Antibody variants against a bacterial DUF5678 protein

The target is a bacterial DUF5678 domain-containing protein, possibly a single domain of it: MQTMSMSSDFDLTAFAEKAERIYAERYKADFEKLYHGKIVAIEPESGECFLGDSKMAAAISAKKRFPGGVFHFIRVGHQAMYKRR

The starting antibody Fv, numbered sequentially along each chain, is: VH: EVQLVESGGGLVQPGGSLRLSCVASGLTISSKSMSWVRQAPGKGLEWVSAIRSTGGSTYYSDSVKGRFTISRDSSMNTLYLQMDSLRVEDTAVYFCARAISVYLDGDGGLQELLLYWGQGTLVTVSS VL: QSVVTQPPSVSAAPGQKVTISCSGGSFGSPYYVVSWYQQLPGTAPKLLIYDNDKRPSGIPDRFSGSKSGTSATLDITGLQTGDEADYYCGTWDNKLSTFVFGGGTKLTVL

The two are predicted to dock like this:
Amino acid sequence: MQTMSMSSDFDLTAFAEKAERIYAERYKADFEKLYHGKIVAIEPESGECFLGDSKMAAAISAKKRFPGGVFHFIRVGHQAMYKRR
Amino acid sequence: EVQLVESGGGLVQPGGSLRLSCVASGLTISSKSMSWVRQAPGKGLEWVSAIRSTGGSTYYSDSVKGRFTISRDSSMNTLYLQMDSLRVEDTAVYFCARAISVYLDGDGGLQELLLYWGQGTLVTVSS
Amino acid sequence: QSVVTQPPSVSAAPGQKVTISCSGGSFGSPYYVVSWYQQLPGTAPKLLIYDNDKRPSGIPDRFSGSKSGTSATLDITGLQTGDEADYYCGTWDNKLSTFVFGGGTKLTVL
Repeated sequence: MQTMSMSSDFDLTAFAEKAERIYAERYKADFEKLYHGKIVAIEPESGECFLGDSKMAAAISAKKRFPGGVFHFIRVGHQAMYKRR
Repeated sequence: EVQLVESGGGLVQPGGSLRLSCVASGLTISSKSMSWVRQAPGKGLEWVSAIRSTGGSTYYSDSVKGRFTISRDSSMNTLYLQMDSLRVEDTAVYFCARAISVYLDGDGGLQELLLYWGQGTLVTVSS
Repeated sequence: QSVVTQPPSVSAAPGQKVTISCSGGSFGSPYYVVSWYQQLPGTAPKLLIYDNDKRPSGIPDRFSGSKSGTSATLDITGLQTGDEADYYCGTWDNKLSTFVFGGGTKLTVL
């Protein structure tokens, strides 16, 4: 039997889509008014949100609460990079 | 755009119960952090309770803990405050508010601000 | 419980500047940010300043906030009679998991 890597079962697209949905439902409308240009780190299982002036700053805060966690990053007021144009 | 409308205030005797409602338009309450804030006549603002968007965790001031319960009904887009064992000191105008709760830069302390407010509903606790 | 202290009242003439202070022992920590709320007579409060010094859209720049040491301040310049209101500072207390308002400051424009 082939060994299975637990990391190969992780669906990065589904993870990102869940995080984007949480952001849109809970935060986006108000964050675009208050925090334009900030970086948001979202932990999709909890839905918790961490703001920073940079990706690094948001990640530091997120990792303190979720050591070993995986996060999705959004810049407030900007479209997803791959969907521009 | 965003409107919050409280209702359910009135006159009640000490030891009684009352449930306040806050109906929202222009936002979906079930996905948002929400708070109750009260103001006794001629006095300052006192934060009462909050419910967070994440996990529905609830928080209460010491003055109401064990007597008040915050909740929401997604089908009615309504926030509630169940007030039991009412005291004269609970007499106030009760405001519903849309809260923003986030962890900010650095060591990740939680921050909260009260962005949109309703008009308030008066609760009078008197014999 | 954290105590957040404001002067009970301040006054100044139209066109002048007023400063409203807000003191809290935890304000020396960068993890505590201060917001300010304006309550005009007979109305609900509204957000005036957030994140110590940021203004929401629609708030004129004659309102400004700052935080230094254990104190936060709200400055109002070019006072107008319409600025007569109660002003509250507030912060989230991470140790107690509660929001705390200052006692409020009544601004009178003479």

All structures and outcomes here are computed rather than measured, so every statement about binding is a prediction drawn from a modelled interface.

Q: Heavy-chain Ile100, in CDR-H3, rests against Asp30 on a target helix. What does Ile100→Leu do?

A: The variant outperforms the starting design in silico and becomes the template, the best design so far, on which further replacements are made. Leucine keeps the Asp30 contact and also reaches target Phe31, while heavy-chain Leu104 and light-chain Asp51 pick up target Tyr35. Branching farther from the backbone probably lets this side chain fit against the aromatic ring.

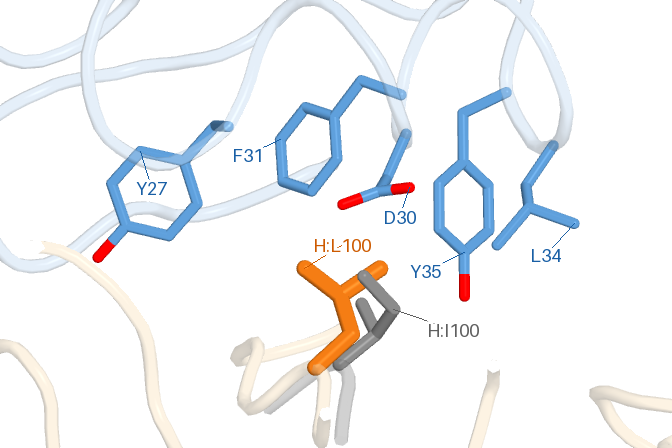
Heavy-chain Ile100→Leu is shown near target Asp30, Phe31 and Tyr35, with the old side chain gray, the new one orange and target residues blue. These views use one predicted model apiece and draw its polar contacts as dashes; the discussion ignores those that don't recur across predictions.

Q: In CDR-H2, heavy-chain Thr54 lies against target Ser46, Gly47 and Glu48. How does Thr54→Ala fare?

A: The prediction is essentially unchanged, and the template stays. Alanine gives up that packing and only grazes target Arg26, which suggests that the threonine's contacts contribute little.

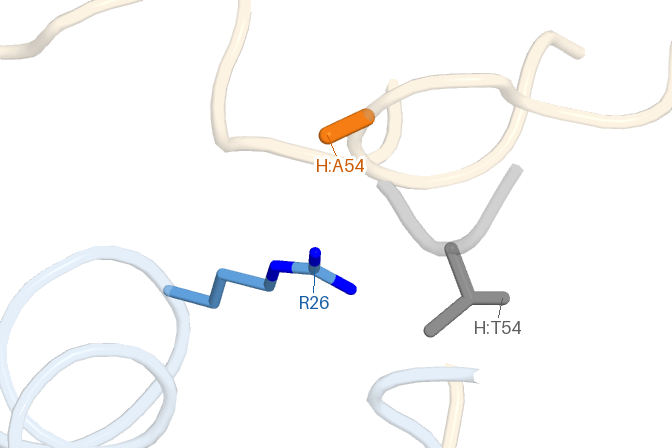
Heavy-chain Thr54→Ala is shown beside target Arg26, with the old binder laid onto the new pose.

Q: Heavy-chain Ser53, also in CDR-H2, sits against target Arg26. What follows from Ser53→Lys?

A: The modelled interaction gets weaker, so serine stays. Lysine still touches Arg26 but brings a positive charge close to it, and repulsion is a likely cause. Several contacts disappear elsewhere, including that of heavy-chain Leu100 with target Asp30.

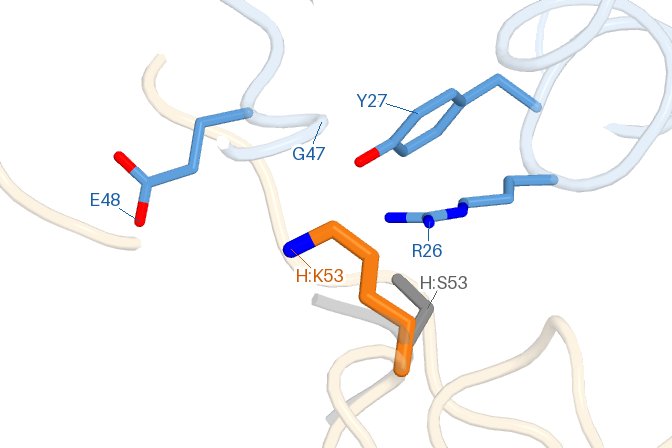
Heavy-chain Ser53→Lys is shown with target Arg26, Tyr27, Gly47 and Glu48.

Q: Heavy-chain Val102, in CDR-H3, nestles against target Phe31 and Leu51. What is the effect of Val102→Ile?

A: The variant comes out level with the template and is not adopted. Isoleucine keeps both partners and adds target Tyr35, but heavy-chain Leu104 loses Tyr35 and Leu100 loses target Asp30. The extra carbon seems to redistribute packing without improving it.

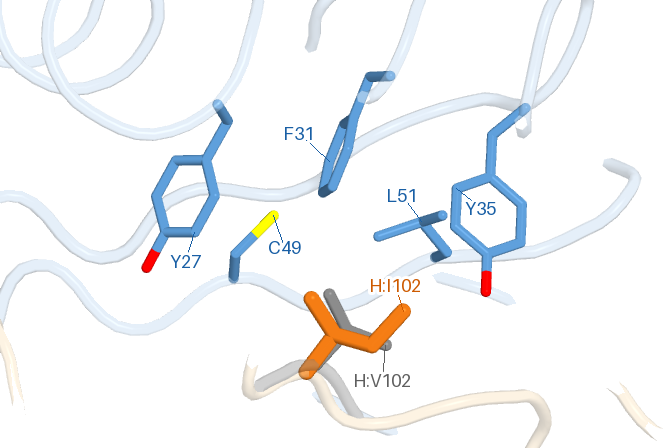
Heavy-chain Val102→Ile is shown among target Phe31, Tyr35, Cys49 and Leu51.

Q: The backbone of heavy-chain Gly106, in CDR-H3, hydrogen-bonds to Ser61 on a target helix. What happens with Gly106→Glu?

A: The predicted effect is neutral, and glycine stays. Glutamate leans on target Ile60, its backbone bonds to target Lys64, and heavy-chain Asp105 takes up a bond to Ser61. This stretch of the loop appears able to trade polar partners at little cost.

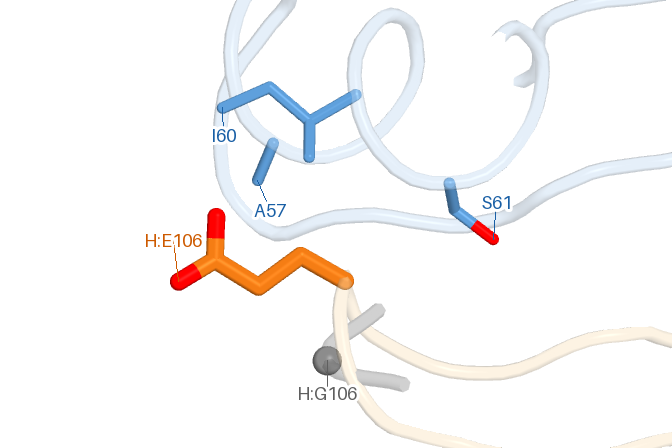
Heavy-chain Gly106→Glu is shown near target Ala57, Ile60 and Ser61.

Q: Next along the loop, heavy-chain Asp107 forms a salt bridge with target Lys64. How does Asp107→Glu compare?

A: The modelled interaction holds about steady, leaving the template as it is. The longer acid loses the bridge and only brushes target Ser61 and Lys64. The ion pair may be worth little, as is common where water competes for the charges.

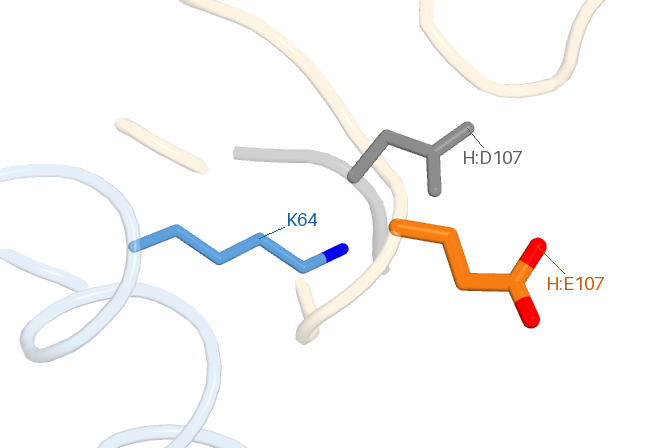
Heavy-chain Asp107→Glu is shown beside target Lys64.

Q: Heavy-chain Val102 touches target Phe31 and Leu51. What does Val102→Tyr bring?

A: It brings a predicted gain, and Tyr102 joins Leu100 in the template. The tyrosine contacts target Phe31, Tyr35, Cys49 and Leu51 and hydrogen-bonds to Tyr35, while heavy-chain Leu104 lets go of Tyr35 and light-chain Asp51 loses its bond to it. Isoleucine also reached Tyr35 without benefit, so the advantage probably comes from the broad ring, its hydroxyl or both.

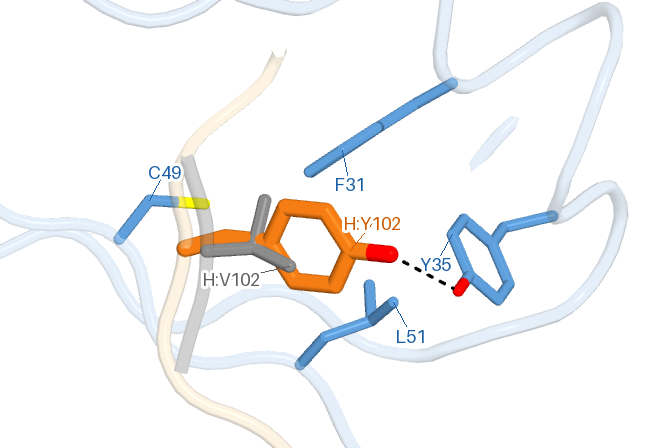
Heavy-chain Val102→Tyr is shown among target Phe31, Tyr35, Cys49 and Leu51.

Q: Heavy-chain Leu113, in CDR-H3, makes only glancing contact with target Leu34. What comes of Leu113→Gln?

A: The predicted loss is large, and leucine is retained. Glutamine just skims target Tyr35, and heavy-chain Arg52 even gains a salt bridge with target Glu48, so the contacts do not explain the result. One possibility is that the nonpolar leucine helps hold the long loop in shape.

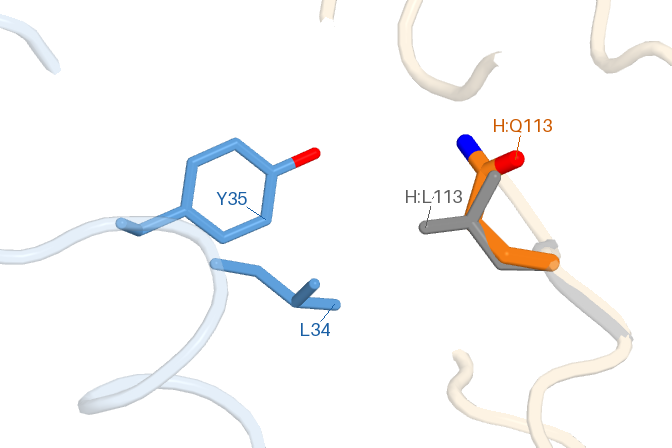
Heavy-chain Leu113→Gln is shown near target Leu34 and Tyr35.

Q: Heavy-chain Leu115, near the end of CDR-H3, lies against target Asp30 and Leu34. How does Leu115→Lys do?

A: It underperforms in silico and is dropped. Lysine keeps both contacts and adds a salt bridge to Asp30, but heavy-chain Leu100 loses target Phe31 and Gly106 loses its bond to target Ser61. Heavy-chain Arg98 already pairs with Asp30 in the starting design, so another positive charge may offer too little to offset disturbed packing.

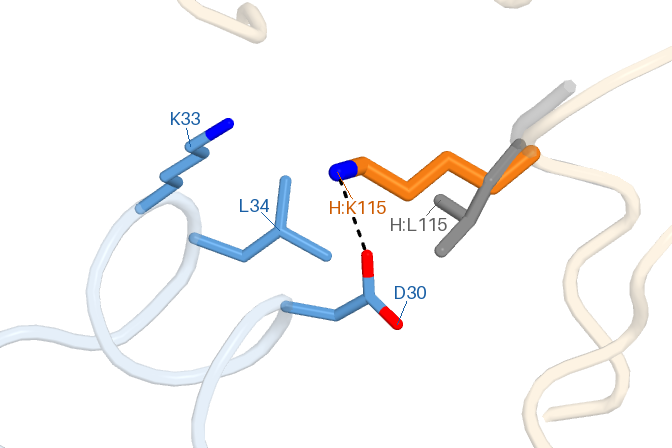
Heavy-chain Leu115→Lys is shown with target Asp30, Lys33 and Leu34.

Q: In the current template, the backbone of heavy-chain Gly106 bonds to target Ser61 and Lys64. What does Gly106→Pro do?

A: The prediction shows no clear difference, so the template stands. Proline keeps the Lys64 bond, loses the one to Ser61 and rests on target Ala57. With both glutamate and proline tolerated, this position seems to need neither glycine's small size nor its flexibility.

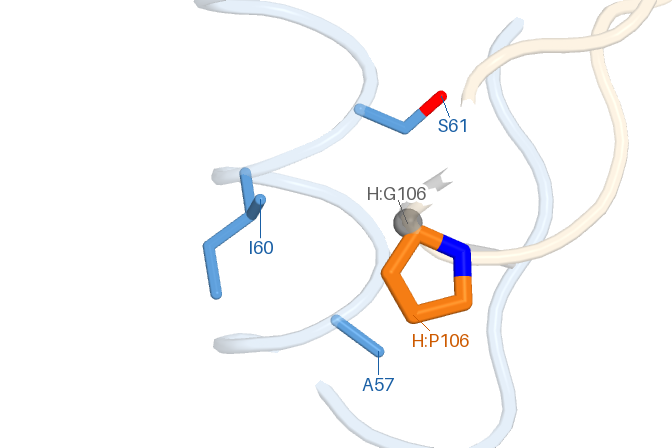
Heavy-chain Gly106→Pro is shown near target Ala57, Ile60 and Ser61.

Q: Heavy-chain Tyr103, in CDR-H3, pairs its backbone with target strand residues Cys49 and Leu51. It also packs against target Glu48, Phe50 and Arg65 and hydrogen-bonds to Arg65. What is the result of Tyr103→Ala?

A: The variant comes out behind in the prediction, and tyrosine stays. The backbone pairing and some Phe50 contact survive, but the Glu48 and Arg65 contacts go, and heavy-chain Tyr102 loses Cys49. This suggests that the side chain adds support that strand pairing alone cannot supply.

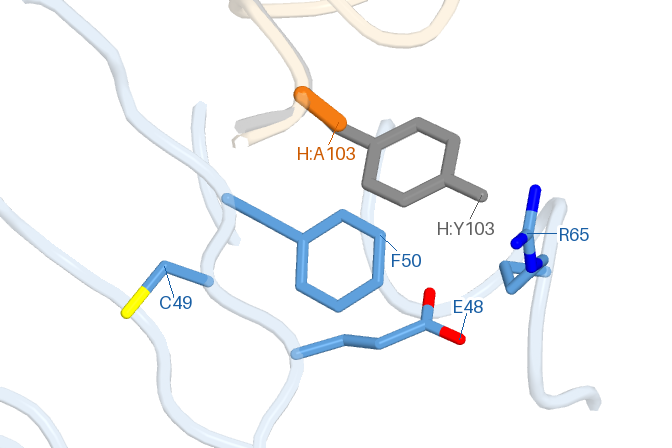
Heavy-chain Tyr103→Ala is shown with target Glu48, Cys49, Phe50 and Arg65.

Q: Its neighbour, heavy-chain Leu104, rests on target Leu51. How does Leu104→Trp turn out?

A: The predicted effect is negative, so the replacement is discarded. Tryptophan spreads across target Tyr35, Lys38, Leu51 and Gly52, while heavy-chain Gly106 loses its bond to target Ser61. The wider contact does not explain the loss, though accommodating the bulky ring may strain the loop.

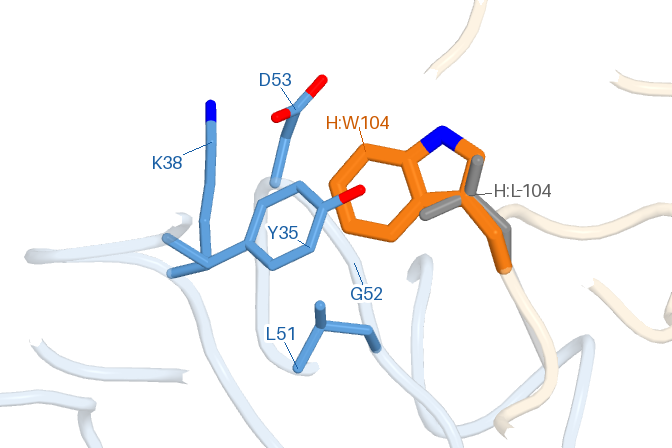
Heavy-chain Leu104→Trp is shown among target Tyr35, Lys38, Leu51 and Gly52.

Q: Heavy-chain Asp105, in CDR-H3, bonds backbone to backbone with target Leu51, touches target Gly52 and sits close to target Asp53. What follows from Asp105→Gly?

A: The modelled interaction gets stronger, and Gly105 enters the template alongside Leu100 and Tyr102. Glycine keeps the Leu51 bond while removing a negative charge from beside Asp53, so relief of repulsion is the likely reason. Elsewhere, heavy-chain Arg52 gains a salt bridge with target Glu48, and a few contacts lapse, including that of heavy-chain Leu104 with Leu51.

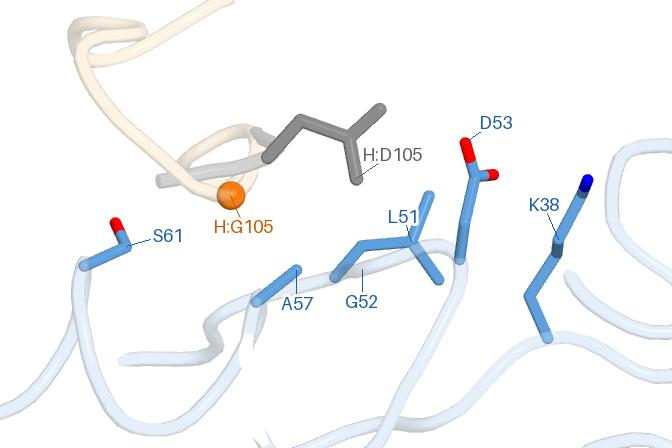
Heavy-chain Asp105→Gly is shown near target Leu51, Gly52 and Asp53.

Q: Heavy-chain Gly55, in CDR-H2, has no lasting contact with the target. What is the effect of Gly55→Arg?

A: The variant ties with the template in silico and is not kept. Arginine comes only fleetingly near target Glu45. The opposite charges form no stable pair, probably because this position lies at the margin of the interface.

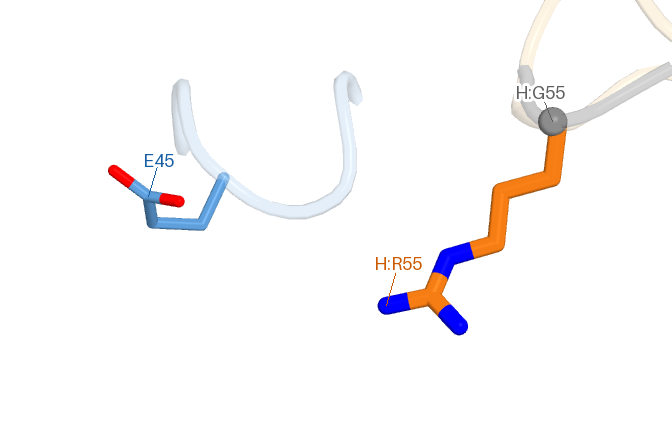
Heavy-chain Gly55→Arg is shown near target Glu45.

Q: Light-chain Tyr50, a framework residue, packs against target Leu34 and Tyr35 and hydrogen-bonds to the Leu34 backbone. What happens with Tyr50→Glu?

A: The variant falls far behind in the prediction, and the template keeps its tyrosine. Glutamate still touches Leu34 but loses the hydrogen bond and the Tyr35 contact. A charged group is probably a poor substitute for an aromatic ring against this largely nonpolar patch.

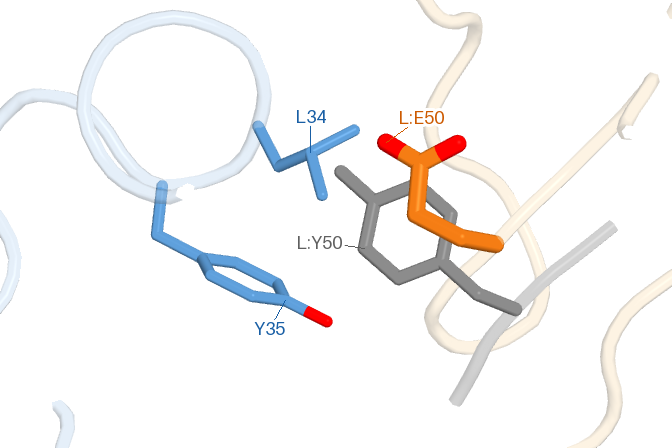
Light-chain Tyr50→Glu is shown with target Leu34 and Tyr35.

Q: In the current template, heavy-chain Thr54 hydrogen-bonds to target Arg26. How does Thr54→Ala fare in this setting?

A: Once more the predicted effect is neutral, and threonine stays. Alanine settles against target Glu48, while the backbone of heavy-chain Ser53 picks up a bond to Arg26. Similar results in two settings suggest that the threonine side chain is dispensable.

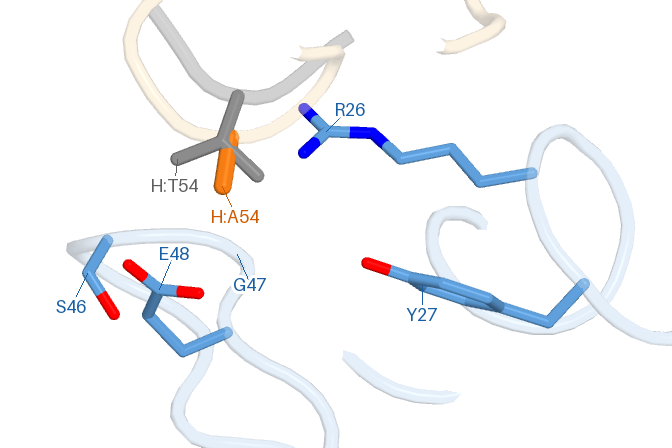
Heavy-chain Thr54→Ala is shown with target Arg26, Ser46, Gly47 and Glu48.

Q: Heavy-chain Leu115 now packs against target Asp30 alone. What does Leu115→Phe do?

A: The outcome is a predicted loss, so leucine remains. Phenylalanine reaches target Asp30, Lys33 and Leu34, but heavy-chain Tyr116 loses its hydrogen bond to Asp30. Both lysine and phenylalanine add interactions here while upsetting others, which suggests that leucine fits better with its neighbours.

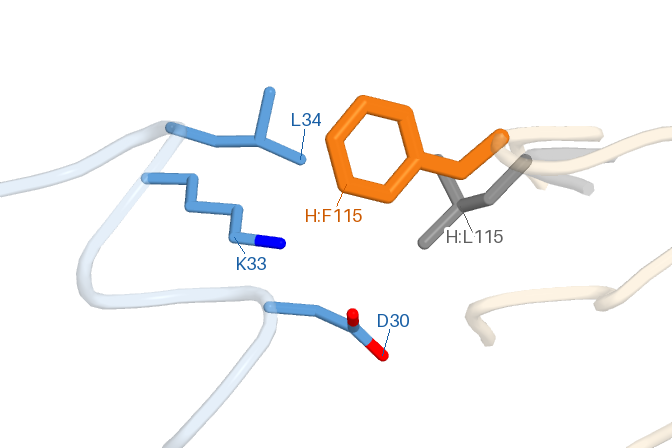
Heavy-chain Leu115→Phe is shown with target Asp30, Lys33 and Leu34.

The best design overall carries heavy-chain Ile100→Leu, Val102→Tyr and Asp105→Gly. It far outperforms the starting design in silico, and its interface is predicted with confidence.

Its sequence is: VH: EVQLVESGGGLVQPGGSLRLSCVASGLTISSKSMSWVRQAPGKGLEWVSAIRSTGGSTYYSDSVKGRFTISRDSSMNTLYLQMDSLRVEDTAVYFCARALSYYLGGDGGLQELLLYWGQGTLVTVSS VL: QSVVTQPPSVSAAPGQKVTISCSGGSFGSPYYVVSWYQQLPGTAPKLLIYDNDKRPSGIPDRFSGSKSGTSATLDITGLQTGDEADYYCGTWDNKLSTFVFGGGTKLTVL

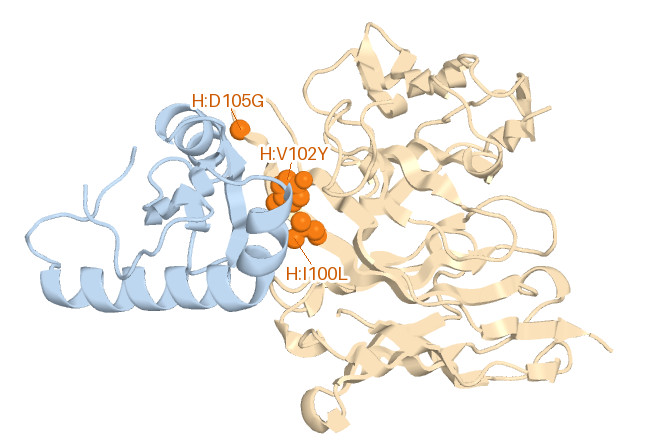
The whole final complex is shown with the target pale blue, the binder pale orange and the side chains that differ from the start as orange spheres.

Against this target, the predictions favor a CDR-H3 that pairs its backbone with the strand at Cys49 and Leu51 and covers the nearby nonpolar surface. On the heavy chain, that means leucine at 100 against target Phe31, tyrosine at 102 among target Phe31, Tyr35, Cys49 and Leu51, tyrosine at 103 against target Phe50 and Arg65, and a small, uncharged glycine at 105 near target Asp53. They also favor keeping heavy-chain leucines at 104, 113 and 115, and light-chain Tyr50 against target Leu34 and Tyr35. Heavy-chain positions 54, 55, 106 and 107 tolerate the replacements tried but gain nothing from them.

The models disfavor like charges beside target Arg26 or Asp53, bulky rings at heavy-chain 104 or 115, lysine at 115 and removal of the ring at 103. The largest predicted losses come from glutamine at heavy-chain 113 and glutamate at light-chain 50, so those nonpolar and aromatic side chains are the first to preserve.